The target is an effector-binding domain-containing protein from Deinococcus, possibly just one domain of it.

Target sequence: MSGSTALIQLQEQPTLSIRGQVRIAILGAAYGERLSALRVYLLQEGIWVTGSPFVRYHTFGEEKADAELGVPLAQAWPGLGEVKAGRLPGGPALVTEHIGAHVELGKAYRRVQQAVTAGGFTPNGPAWEVYKWIDVTHFGGPGREHGFAASEGHTRLVQPLLA

The starting design is a 79-residue minibinder: SKKEKLEELKKEYEEEVEEAIEDFREYKKRAREEGDDDDDDDGEIDFNSDDGAAAFIKYVPALALAYLEMYIEIMAEEQ

Predicted starting complex, target first:
């Protein structure tokens, strides 16, 4: 199943997220801070997540990205401050799994684009990445390899489509 | 300390990203010398492309994920 792309039907997904323009030079730090802020809010309010955190790049340029880091919920919940209530779209979507080095994630994007073209599908907004290697409620991960290029994990890529 | 570890991690990430940005700018410079490059019209990058943004697309988002992984390990030590 790893390396294949599946067409599935999604339900609309309530979320809590932090979205905004970020300089790419500090993107990693921004993700850490946003994940921590989400975790604090979830714990304070007793909110349960239904899955792994996600990132959605609304735009990505050579100096800045409009990046959204969030978590899925069983039901809508109001935000506070920078934490905003939102939704991931329901409907048809292409899903592929990336199990391996993070630096190879571009291959997953290529697989999805090839499937979009081959199937004659029309994207319905940006794809999002789901980090199966993160448990937002209990910090812990697969362990760090030495050096940035050795980092790896299971990341699901979801490209929503127009019906 | 966690604060010191996070600061060192941030510095390491910034160095890796700066290197990736320099590689991308060098690629764009060569592309302009050979013709127009549509990838530079507002700096947006197609994640599905392997062309002139390849090092940038492969590296910058991936570096952010690596940072996040190591950030989580550091923060778990507070527990």
């Amino acid at each position: 199943m790893s390396g294949s792309t599946a067409l599935i039907q999604l339900q609309e997904q309530p979320t809590l997220s932090i979205r905004g323009q970020v300089r790419i030079a500090i993107l990693g730090a921004a993700y850490g801070e946003r994940l921590s802020a989400l975790r604090v809010y979830l714990l304070q309010e007793g909110i349960w997540v239904t899955g792994s955190p996600f990132v959605r790049y609304h735009t990505f340029g050579e100096e800045k990205a409009d990046a959204e880091l969030g978590v899925p919920l069983a039901q809508a919940w109001p935000g506070l401050g920078e934490v905003k209530a939102g939704r991931l779209p329901g409907g048809p979507a292409l899903v592929t799994e990336h199990i391996g080095a993070h630096v190879e994630l571009g291959k997953a994007y290529r697989r999805v684009q090839q499937a979009v073209t081959a199937g004659g599908f029309t994207p319905n907004g940006p794809a999002w990445e789901v980090y199966k290697w993160i448990d937002v409620t209990h910090f812990g991960g697969p362990g760090r390899e030495h050096g940035f290029a050795a980092s790896e994990g299971h990341t699901r890529l979801v490209q929503p489509l127009l019906a | 300390s966690k604060k010191e570890k996070l600061e060192e991690l941030k510095k390491e990430y910034e160095e890796e990203v700066e290197e990736a940005i320099e590689d991308f700018r060098e690629y764009k410079k060569r592309a302009r010398e050979e013709g127009d490059d549509d990838d530079d019209d507002d700096g947006e990058i197609d994640f599905n492309s392997d062309d002139g943004a390849a090092a940038f697309i492969k590296y910058v988002p991936a570096l952010a994920l690596a940072y996040l992984e190591m950030y989580i390990e550091i923060m778990a030590e507070e527990q």

The target's site takes in a loop and helix running from Ile24 to Ser36, a strand and loop from Tyr57 to Glu62, a stretch from His102 to Arg110, and an aromatic-rich patch that includes Tyr131, Trp133 and Phe139. The binder meets it with two helices and the loop between them. Each round edits the best design so far, called the parent. All structures and binding outcomes here come from computation, not from experiment.

Q: In the binder, Phe24 of helix 1 rests on target Glu62, loop residue Ile45 makes a backbone hydrogen bond with target Phe60, and Tyr71 of helix 2 touches target Gly32 and hydrogen-bonds to its backbone. Judge F24P+I45V+Y71L: does predicted binding drop?

A: Yes, it drops sharply, and the parent stays. The variant cannot be placed reliably on the target. Proline may disrupt helix 1, and leucine lacks tyrosine's hydroxyl, but the blame cannot be pinned on any one edit.

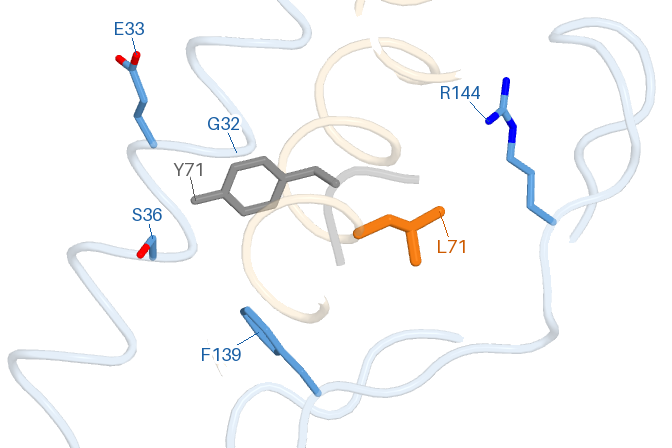
Y71L laid onto the parent's pose, with the old side chain gray, the new one orange, and target residues including Gly32, Ser36 and Phe139 blue. Dashes in these pictures mark polar contacts in a single prediction; the text goes by what most predictions agree on, which may be fewer bonds.

Q: Binder Tyr13, in helix 1, lies across target Ile26, Leu27 and Gly28 and hydrogen-bonds to the target backbone at Ile24 and Gly28. Is Y13P predicted to bind less well than the parent?

A: Yes, far less well, so it is discarded. No dependable bound structure emerges. Proline cannot donate a backbone hydrogen bond, so it probably distorts the helix.

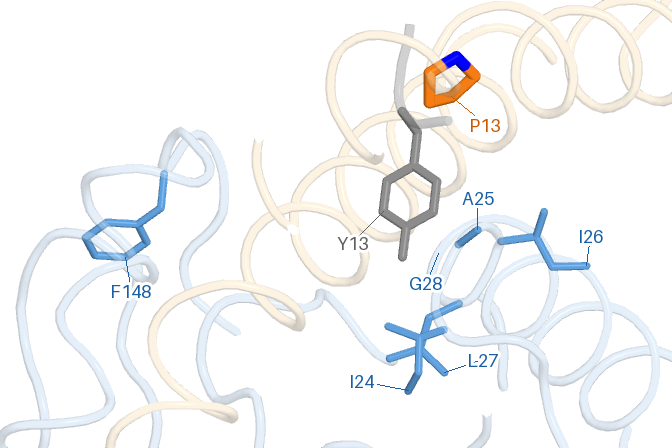
Y13P beside target residues Ile24 to Gly28.

Q: Asn48, in the binder's loop, touches and hydrogen-bonds to target Gln113. If we make N48A, do we lose predicted affinity?

A: No, we gain it, and this variant becomes the parent. Ala48 nestles against target Tyr109, Arg110 and Gln113, while binder Glu44 gains a hydrogen bond to the backbone of target Phe60. A small nonpolar group may fit this target helix more easily than an amide does.

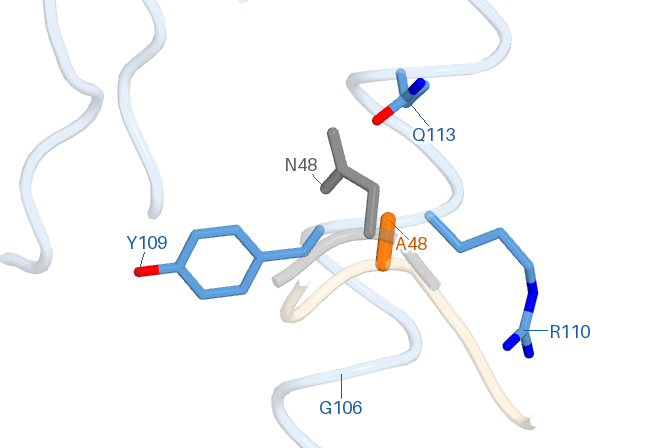
N48A with target Tyr109, Arg110 and Gln113.

Q: Binder Ile72, in helix 2, sits against target Leu35, Ile134 and Phe139. Is I72E a good idea or a bad idea for binding?

A: A bad idea; predicted binding drops, and Ile72 stays. Glu72 forms a salt bridge with target Arg39 and touches target Gly140, but leaves the hydrophobic cluster. The new charge pair apparently does not repay the lost nonpolar contact.

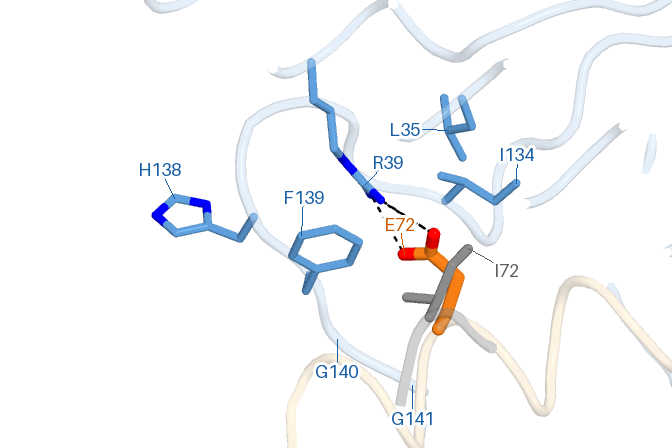
I72E with target Leu35, Arg39, Ile134 and Phe139.

Q: Binder Glu18, in helix 1, has no lasting contact with the target. How does E18R rate as a modification to binding?

A: Neutral, by prediction, so the parent stands. Arg18 finds no steady partner either, which probably explains why reversing the charge matters so little. Binder Asp50 loses its salt bridge to target Arg110 at no evident cost.

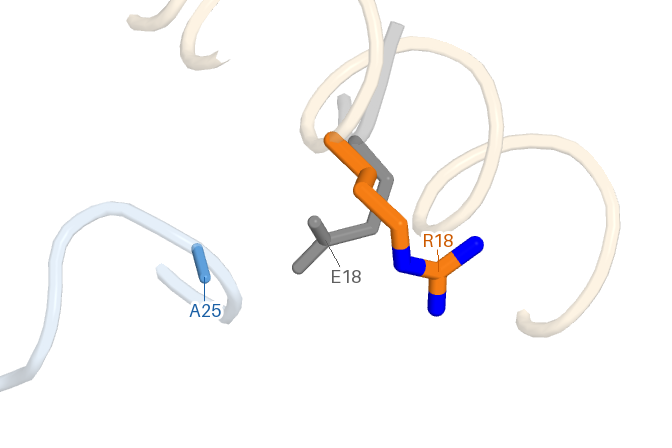
E18R with target Ala25.

Q: Binder Tyr67, in helix 2, covers target Gly28 and Ala29. Is Y67W expected to increase affinity?

A: No; a large decrease is expected, and the edit is dropped. Trp67 touches the same residues, but binder Ala66, Leu68 and Ile72 lose contact with target Phe148, Ile134 and Phe139, respectively. The larger ring, lying so near the target's backbone, may keep the rest of helix 2 from seating closely.

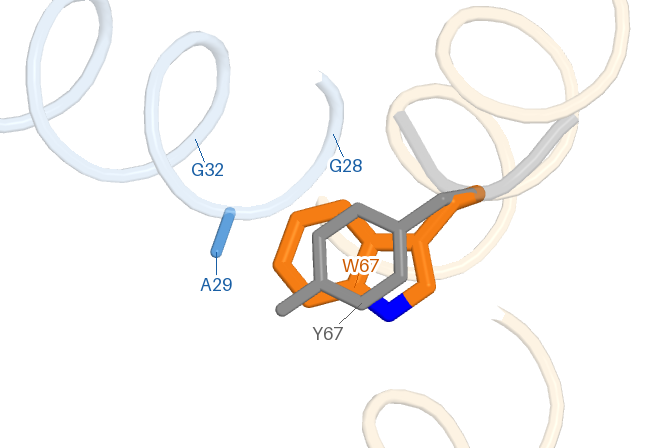
Y67W with target Gly28, Ala29 and Gly32.

Q: Binder Ile57, in helix 2, leans on target Ile24. Judge I57M: does modelled binding drop?

A: Yes, it drops, and the parent is kept. Met57 touches target Glu62 instead, and binder Glu44 loses its hydrogen bond to target Phe60. The longer, more flexible side chain may settle less well in this spot.

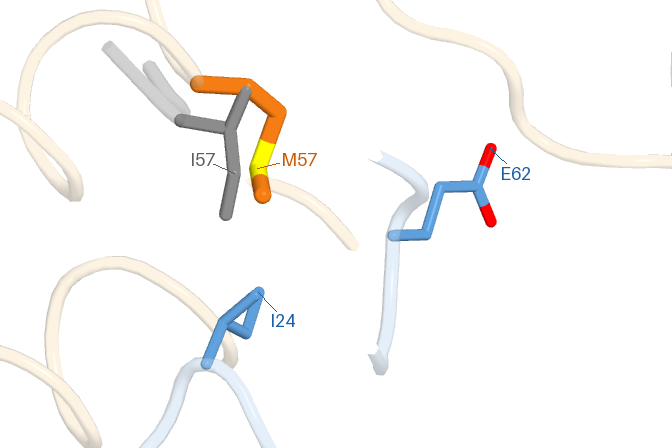
I57M with target Ile24 and Glu62.

Q: Glu44, in the binder's loop, touches target Thr59 and hydrogen-bonds to the backbone of target Phe60. Is E44L predicted to bind less well than the parent?

A: No, about as well, and the parent remains. Leu44 only grazes target Thr59, Phe60 and Gly61, while binder Gly43 gains a backbone hydrogen bond with target Glu62. The loop seems able to trade one attachment for another.

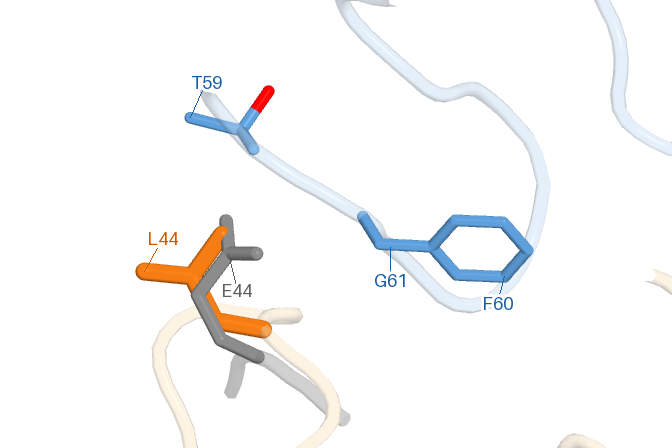
E44L beside target Thr59, Phe60 and Gly61.

Q: Binder Tyr13 now rests on target Ile26 and Gly28 and hydrogen-bonds to the target backbone at Leu27 and Gly28. If we make Y13Q, do we lose affinity?

A: No, predicted affinity is roughly kept, though the edit is not adopted. Gln13 still bonds to target Gly28, and binder Glu14 gains a salt bridge with target Arg23. The ring thus looks dispensable, which supports helix disruption as the trouble with proline.

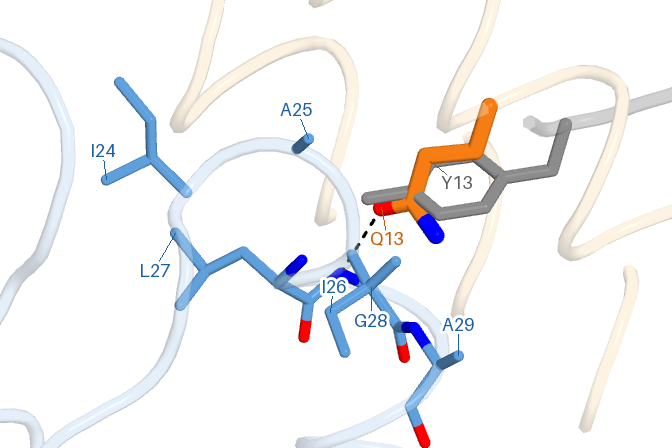
Y13Q beside target residues Ile24 to Ala29.

Q: Binder Leu65, in helix 2, is tucked among target Tyr31, His102, Tyr131 and Trp133. L65Q: good idea or bad idea for binding?

A: Bad idea; computed binding weakens, so Leu65 stays. Gln65 hydrogen-bonds to target His102, Trp133 and Thr155, but keeps close packing only with His102 and Tyr131. Those bonds probably fail to offset the cost of stripping water from an amide in an aromatic pocket.

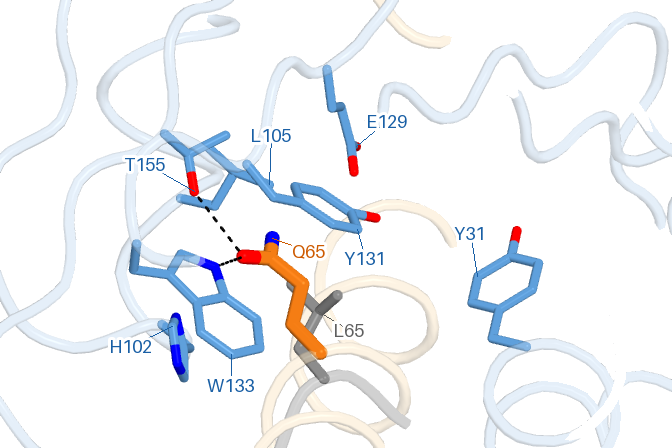
L65Q among target Tyr31, His102, Tyr131, Trp133 and Thr155.

Q: Binder Pro61, in helix 2, presses on target Phe60. How does P61K rate for binding?

A: Beneficial, by prediction, and it joins N48A in the parent. Lys61 lies against target Tyr57 and Phe60, and the binder shifts position: its Glu44 and Ile45 let go of target Phe60, while its Lys10 and Phe47 reach target Ala29 and Gly61. Removing proline may relax the helix, and lysine's long chain may cover the rings better.

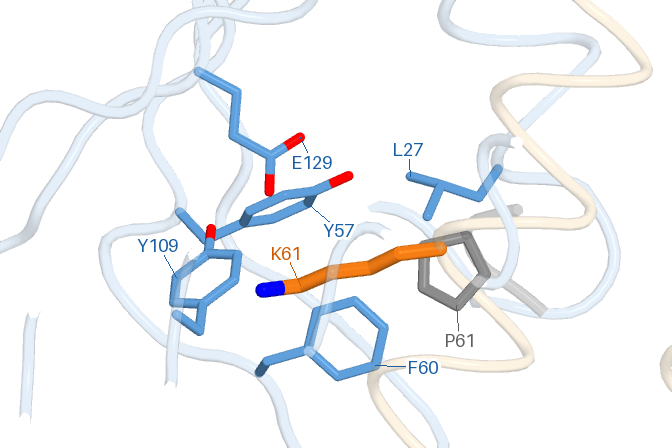
P61K with target Tyr57, Phe60 and Glu129.

Q: Binder loop residue Phe47 touches target Gly61 and Glu62. In helix 2, Ala62 meets target His102 and Val103, and Leu65 meets target His102 and Tyr131. Is F47Y+A62L+L65Q expected to increase affinity?

A: No; a decrease is expected, and none of these edits is kept. Tyr47 merely brushes target Glu62, Leu62 keeps alanine's partners, and Gln65 hydrogen-bonds to target Glu129 and Thr155 while still touching Tyr131. L65Q is a plausible culprit, since it fares poorly alone in the earlier parent, but the others may contribute.

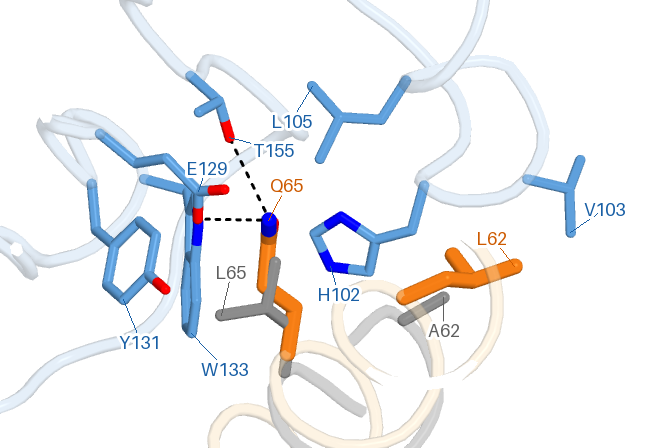
L65Q+A62L with target His102, Val103, Glu129, Tyr131 and Thr155.

Q: Binder Ile72 now contacts target Leu35 and Ile134. Judge I72L: does predicted binding drop?

A: No, it holds steady, and the parent is unchanged. Leu72 meets the same partners. Taken with the glutamate result, this suggests that nonpolar character matters more here than exact branching.

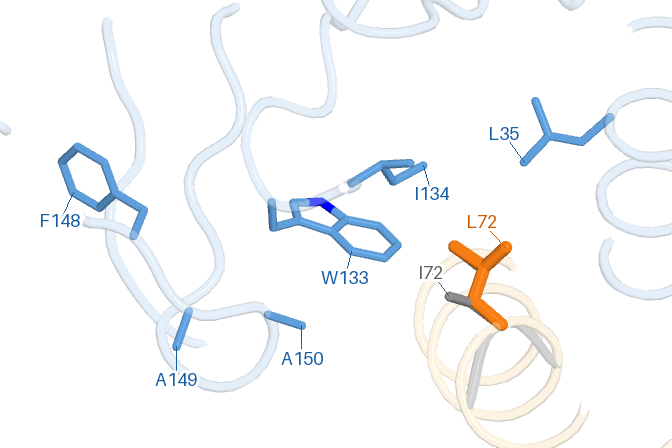
I72L with target Leu35, Trp133 and Ile134.

Q: With the binder shifted, its Ile57 rests on target Phe60. Is I57T predicted to bind less well than the parent?

A: No, about as well, so Ile57 stays. Thr57 keeps that contact, perhaps because it branches like isoleucine. Elsewhere, new salt bridges to target Arg23 and Arg110 may balance binder Phe47's loss of contact with target Gly61 and Glu62.

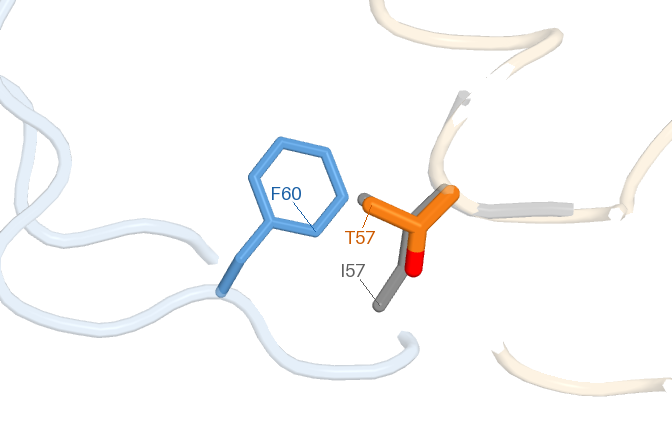
I57T beside target Phe60.

Q: In binder helix 2, Leu68 touches target Tyr31 and Trp133, Tyr71 lies on target Gly32 and hydrogen-bonds to its backbone and to target Ser36, and Ile72 touches target Leu35 and Ile134. If we make L68V+Y71F+I72M, do we lose predicted affinity?

A: No, we gain it, and all three edits are kept. Val68 retains leucine's partners, Phe71 stays on target Gly32 without the hydrogen bonds, and Met72 reaches target Ile134 and Phe139. Binder Lys61 also gains a salt bridge with target Glu129. This nonpolar face may fit better as a whole, but no single edit can take the credit.

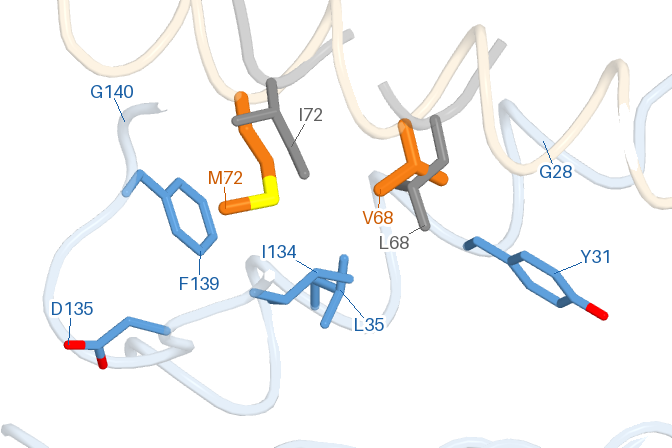
L68V+I72M with target Tyr31, Leu35, Ile134 and Phe139.

The best design overall carries N48A+P61K+L68V+Y71F+I72M. It is predicted to bind far better than the starting design, and its interface is modelled with confidence.

Final sequence: SKKEKLEELKKEYEEEVEEAIEDFREYKKRAREEGDDDDDDDGEIDFASDDGAAAFIKYVKALALAYVEMFMEIMAEEQ

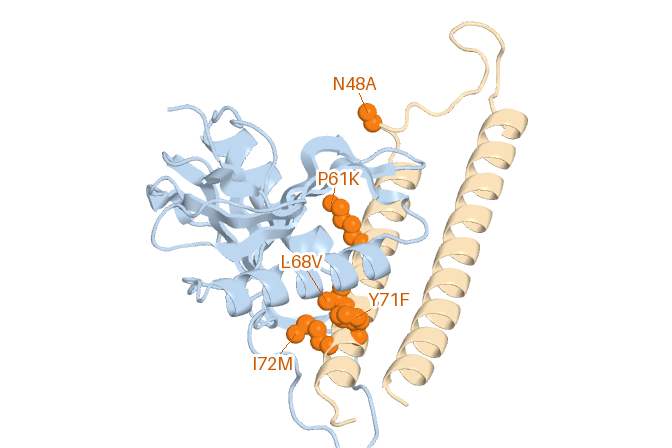
The final complex, with the target pale blue, the binder pale orange and the side chains that differ from the start as orange spheres.

For this target, the predictions favor a binder whose helix 2 carries most of the interface on a largely nonpolar face. Binder Leu65 and Val68 sit among the target's aromatic rings, Tyr67 and Phe71 lie over target Gly28 and Gly32, and a hydrophobic residue at position 72 meets the patch around target Ile134. At binder position 61, lysine is favored over proline, covering target Tyr57 and Phe60 and pairing with target Glu129. Alanine is favored over asparagine at binder position 48, although it has no steady target contact in the final model.

Helix 1 adds support along target Ala25 to Ala29 and at target Glu62. Binder position 13 accepts tyrosine or glutamine, both able to bond to the target backbone. Position 57 accepts isoleucine or threonine, and positions 18 and 44 tolerate the edits tried.

The predictions argue against proline within the binder's helices, tryptophan at 67, methionine at 57 (tried only before the shift), glutamine at 65 and glutamate at 72. At those last two positions, new hydrogen bonds or a salt bridge appear to be a poor trade for nonpolar packing.